# Fitting a minibinder to a polyketide cyclase

The surface of polyketide cyclase covered here had two main parts: glycine-rich loops with an exposed proline and leucine, and a helix where small and hydrophobic residues lay among charged ones. A 94-residue minibinder spanned both, using its first and fourth helices.

Target sequence: MPVMQSRIIHLSVEKPWAEVYDFAANPGNMPRWAAGLAGGLEADGEDWIAKGGPLGEVRVNFAPHNEFGVIDHVVTLPDGLKVYNALRVTPNGSGTEVSFTLLRLEGMTDEDFEQDASAITADLEMLKSLLEAD

Starting binder: GRLMTPLEFYRLWLSFYADTLSALKKGDEEGLARVRRKLERTREEWRDDDIARRVADALMRYLEKLAGAGSIPEIKDLFIEAYKEYQAIVAERN

The structures and binding effects below may be plausible, but all were predicted, not measured. Each design made substitutions in the best design so far and was compared with it.

## 1. I72V

I72V left predicted affinity about the same. On helix 4, isoleucine had only grazed the target's S129, while the smaller valine rested against it to no evident benefit. Isoleucine stayed.

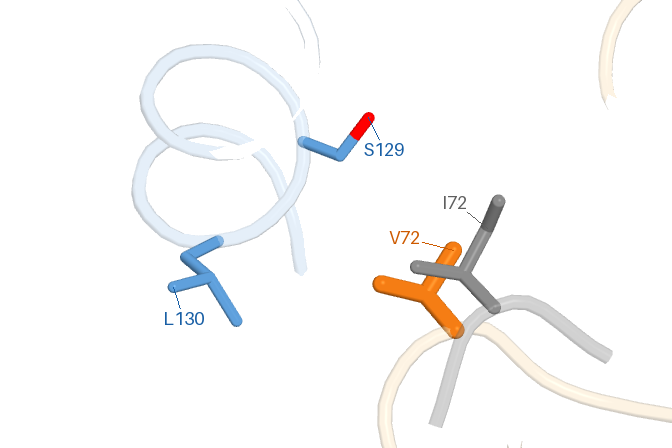
I72V near target S129 and L130, with the old side chain gray, the new one orange and target residues blue. The close-ups each come from a single predicted structure, whose polar contacts are dashed; the text counts only contacts that most of the models share.

## 2. R11A

R11A was predicted to be very harmful. This helix 1 arginine had formed salt bridges with the target's D112 and D116 and hydrogen-bonded to its Q115. Alanine offers neither charge nor reach, which probably explains why the binder could no longer be placed reliably.

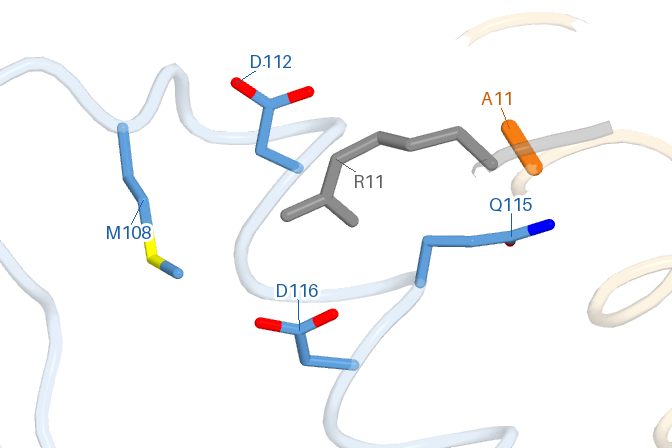
R11A beside target D112, Q115 and D116.

## 3. Q87E

With Q87E, predicted affinity was much higher. On helix 4, glutamine had hydrogen-bonded to the target backbone at K51 and G52. Glutamate still lay against G52 but bonded to the backbone of G53 instead, though that shift alone did not establish the cause. Q87E was carried forward.

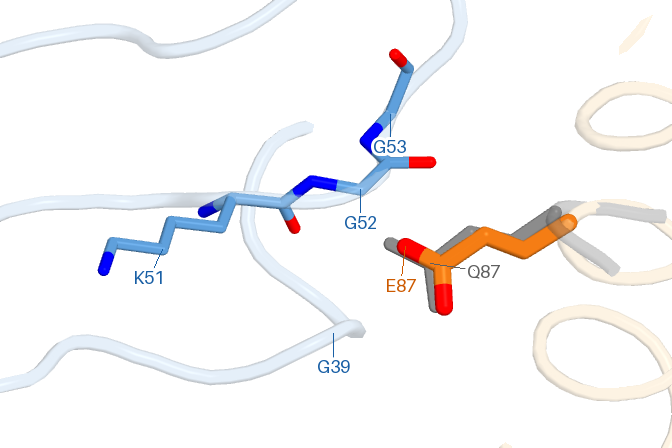
Q87E beside target K51, G52 and G53.

## 4. E87S

E87S was predicted to be harmless. Serine lost the hydrogen bond to target G53 and only brushed G52, and some helix 1 packing disappeared too. Apparently neither that bond nor the negative charge was essential, so the previous gain may have come from removing glutamine. The best design so far retained E87.

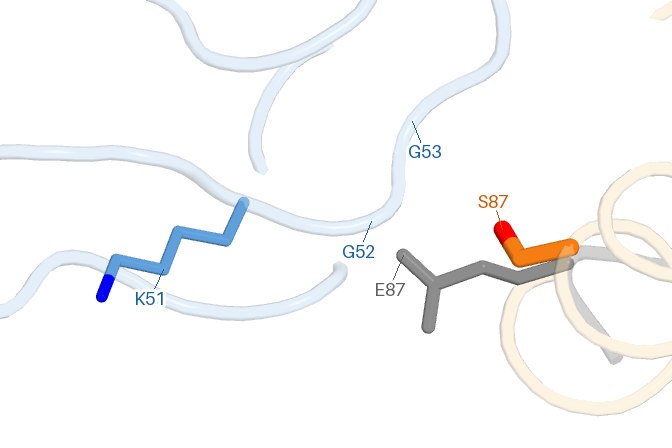
E87S beside target K51, G52 and G53.

## 5. P6W

Predicted affinity was far lower with P6W. Proline, near the start of helix 1, had lightly touched the target's P54 and L55. Tryptophan gave no convincing complex, perhaps because it crowded that loop or because proline had helped start the helix.

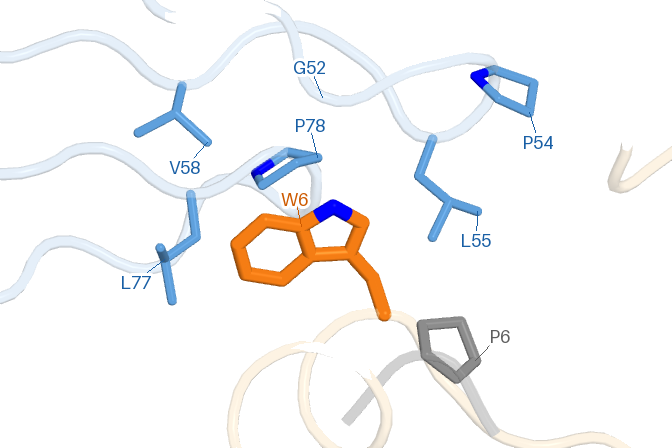
P6W near target P54, L55 and V58.

## 6. L14P

L14P was predicted to do great harm. Leucine had reached from helix 1 to the target's A35 and A119, and without it the binder's position became uncertain. Proline lacks the backbone NH needed in mid-helix, so it probably distorted the helix as well as removing hydrophobic contact.

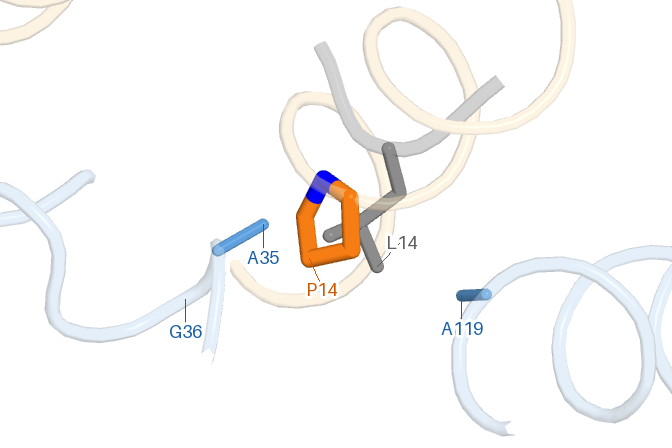
L14P near target A35, G36 and A119.

## 7. Y10M/W13E/Y17W/Y83N

Together, Y10M/W13E/Y17W/Y83N gave much lower predicted affinity. Binder Y10 had covered target P54 and L55, and binder W13 had bonded to the backbone of target A35. The tyrosines at 17 and 83 had lain on the target's A35 and A122, and A38 and G39, respectively. No dependable complex emerged, and no single substitution could be blamed.

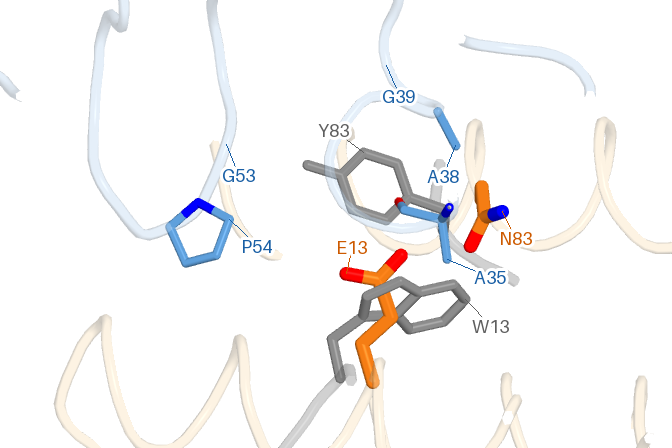
Y83N and W13E near target A35, A38, G39 and P54.

## 8. L21R

L21R sharply lowered predicted affinity. On helix 1, leucine had nestled against the target's A122 and M126, whereas arginine yielded no clear binding arrangement. Burying a long, charged side chain on this nonpolar patch was likely costly.

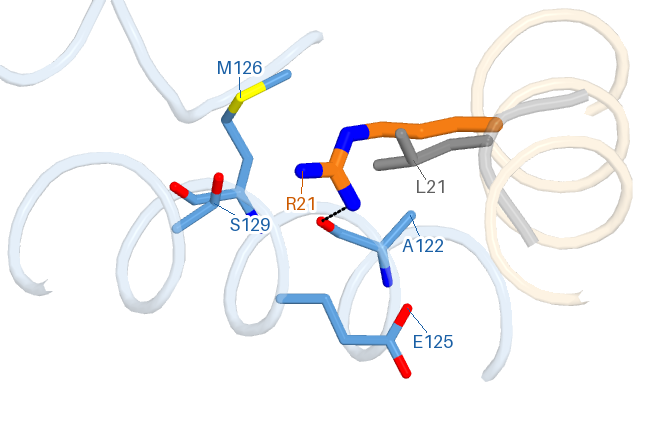
L21R facing target A122, E125 and M126.

## 9. Y10F

Y10F was predicted to be helpful. Without its hydroxyl, the helix 1 ring still covered target P54 and L55 and also met G36, suggesting that a purely nonpolar ring fitted these loops better. The gain came even though binder R11 lost its salt bridge and hydrogen bond to target D112. Y10F was kept.

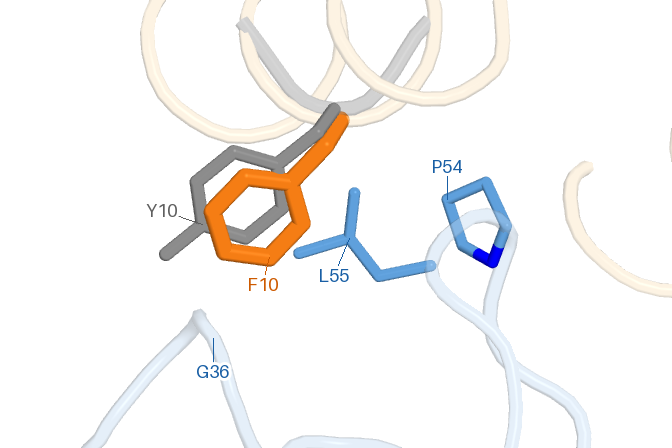
Y10F among target G36, P54 and L55.

## 10. A18L

Predicted affinity fell steeply with A18L. Alanine had sat against target S118, and leucine reached Q115 and A119 as well. Binder R11 regained its bonds to target D112, but the binder's F10, W13 and L14 lost contacts at target A35 and G36. The added bulk may have levered helix 1 away from that loop.

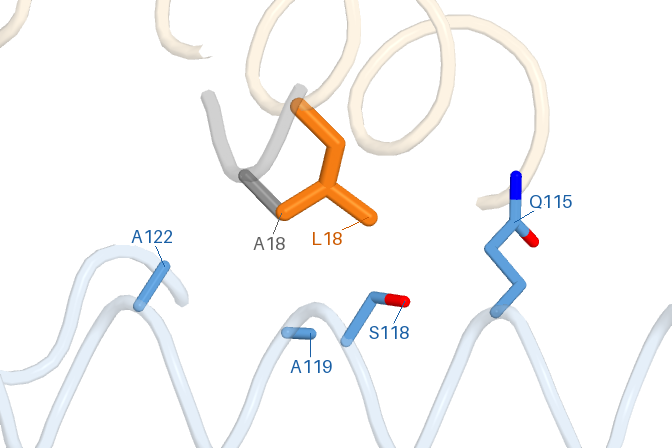
A18L facing target Q115, S118 and A119.

## 11. E29R/P73N/Y86M/E87S

E29R/P73N/Y86M/E87S was predicted to be very helpful. Position 29, on helix 2, made no lasting target contact before or after. On helix 4, the new asparagine skimmed target R32 and L130, methionine replaced tyrosine against target P54, and serine gave up the bond to target G53.

Elsewhere, binder Y17 gained a hydrogen bond to the backbone of target W33, and binder I72 settled against target M126 and L130, while some helix 1 packing was lost. The binder may have seated itself better overall, but no substitution could be credited alone. All four were carried forward.

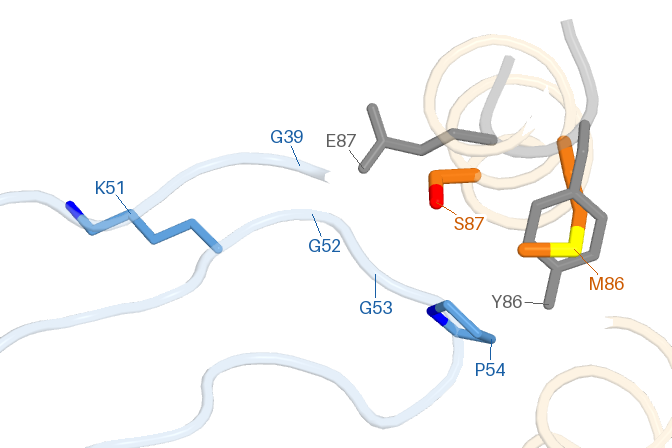
E87S and Y86M beside target G52, G53 and P54.

## 12. L21V

L21V made little difference to predicted affinity. Valine preserved leucine's hydrophobic contact with target A122 and M126. Binder Y17 gained contacts along that target helix while binder K25, K76 and F79 lost some, possibly an even trade. Leucine remained.

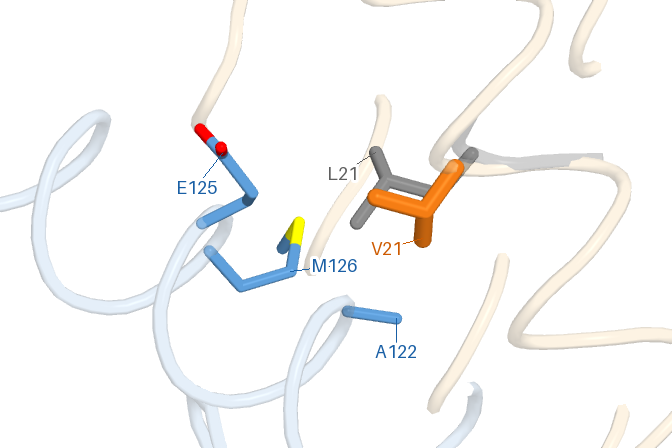
L21V facing target A122, E125 and M126.

## 13. L7K/L21S/K76E/K84Y

Predicted affinity was lower for L7K/L21S/K76E/K84Y. K76E turned a like-charge pairing with target R32 into a salt bridge, K84Y added a hydrogen bond to the backbone of target G39, and position 7 still only grazed target L55. However, L21S and K76E gave up packing across the target's A122, M126 and L130. That loss may have outweighed the polar gains, though the effects could not be separated.

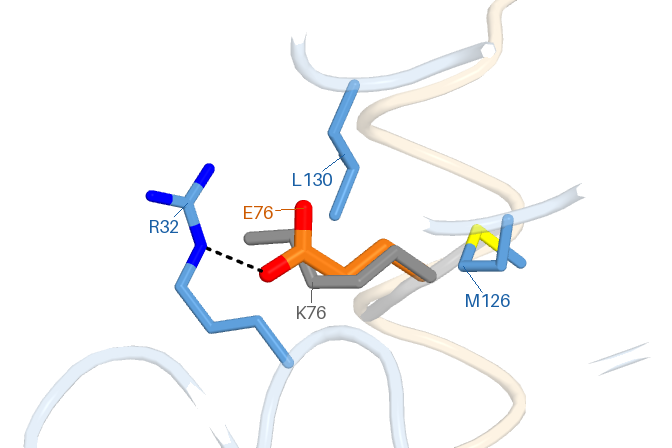
K76E near target R32, M126 and L130.

## 14. I75M

I75M was predicted to be harmless. This helix 4 isoleucine had scarcely reached target M126, and methionine made no consistent contact, suggesting a peripheral position. The substitution was not adopted.

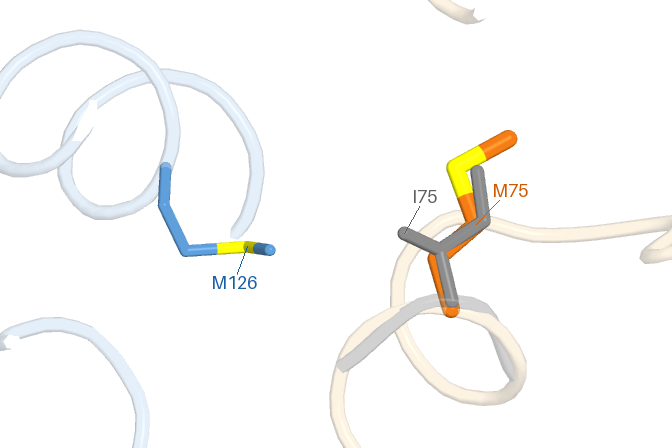
I75M near target M126.

## 15. I72F

I72F was predicted to be harmful. Like isoleucine, phenylalanine lay against target M126, S129 and L130. Yet the binder's Y17 and K25 lost their hydrogen bonds to target W33 and S129, respectively, so the larger ring may have nudged the interface out of alignment.

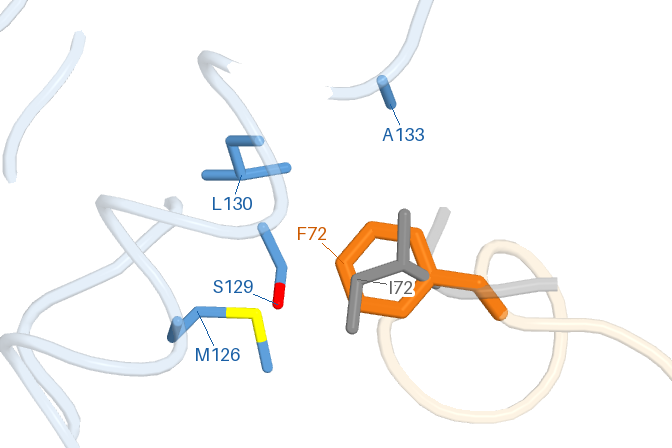
I72F facing target M126, S129 and L130.

## 16. Y17R

Predicted affinity held roughly steady with Y17R. Arginine preserved tyrosine's contact with target A35 and its bond to the W33 backbone. It exchanged packing on target A122 for a backbone hydrogen bond there and a salt bridge with D123. The cost of stripping water from the charges may have offset those bonds. Tyrosine stayed.

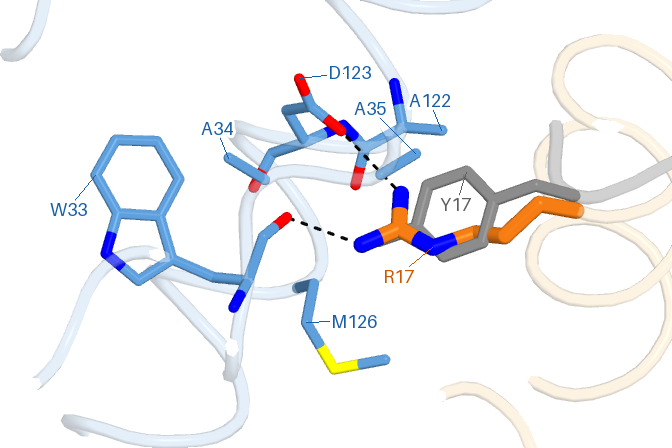
Y17R among target W33, A35, A122 and D123.

## 17. F10V/S15V/L21I/Y83N

With F10V/S15V/L21I/Y83N, predicted affinity was far lower. F10V lost contact with target G36, L21I with target M126, and Y83N with target G53 and P54. Gains included S15V resting on target Q115 and Y83N bonding to the backbone of target G39. Thinner hydrophobic coverage was a plausible cause, though no substitution was isolated.

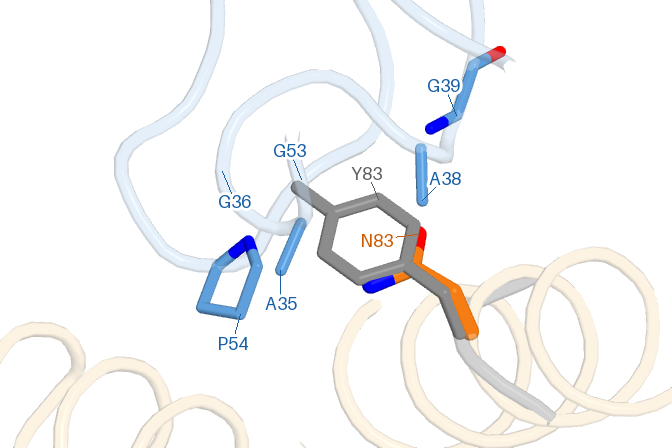
Y83N near target A38, G39, G53 and P54.

## The best design overall

Design 11 ranked highest, with much higher predicted affinity than the starting binder. It differed from the start by Y10F/E29R/P73N/Y86M/Q87S.

Final binder: GRLMTPLEFFRLWLSFYADTLSALKKGDREGLARVRRKLERTREEWRDDDIARRVADALMRYLEKLAGAGSINEIKDLFIEAYKEMSAIVAERN

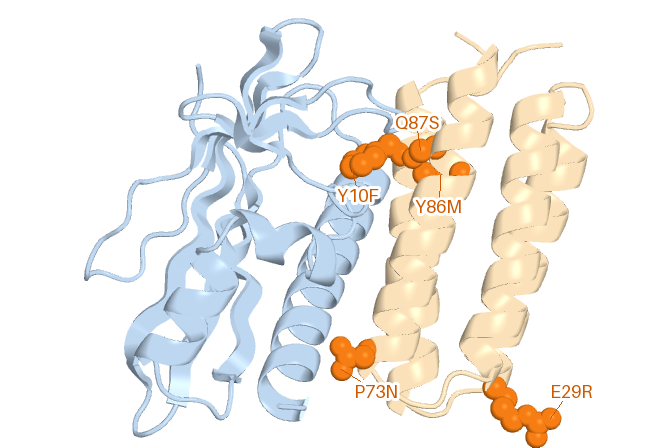
The final complex, with the target pale blue, the binder pale orange and side chains that differ from the start as orange spheres.

## What this target wants

Over the target's loops, the predictions favored broad, largely nonpolar side chains: the binder's F10, W13 and Y83, joined by M86 and V90. Phenylalanine outperformed tyrosine at position 10, and glutamate or serine appeared preferable to glutamine at 87.

Along the target's helix, they favored arginine at binder position 11, facing target D112 and D116. The patch around target M126 suited medium aliphatic residues: leucine or valine at binder position 21, and isoleucine at 72, where valine was tolerated in the starting design. Binder K25, K76 and F79 added contacts nearby. Position 17 accepted tyrosine or arginine, both bonding to the target backbone, while 18 did better small.

The predictions argued against extra bulk at binder positions 6, 18 and 72, proline at 14, arginine at 21, and replacing several interface aromatics at once. New salt bridges and hydrogen bonds did not reliably raise predicted affinity when existing packing was lost along the way.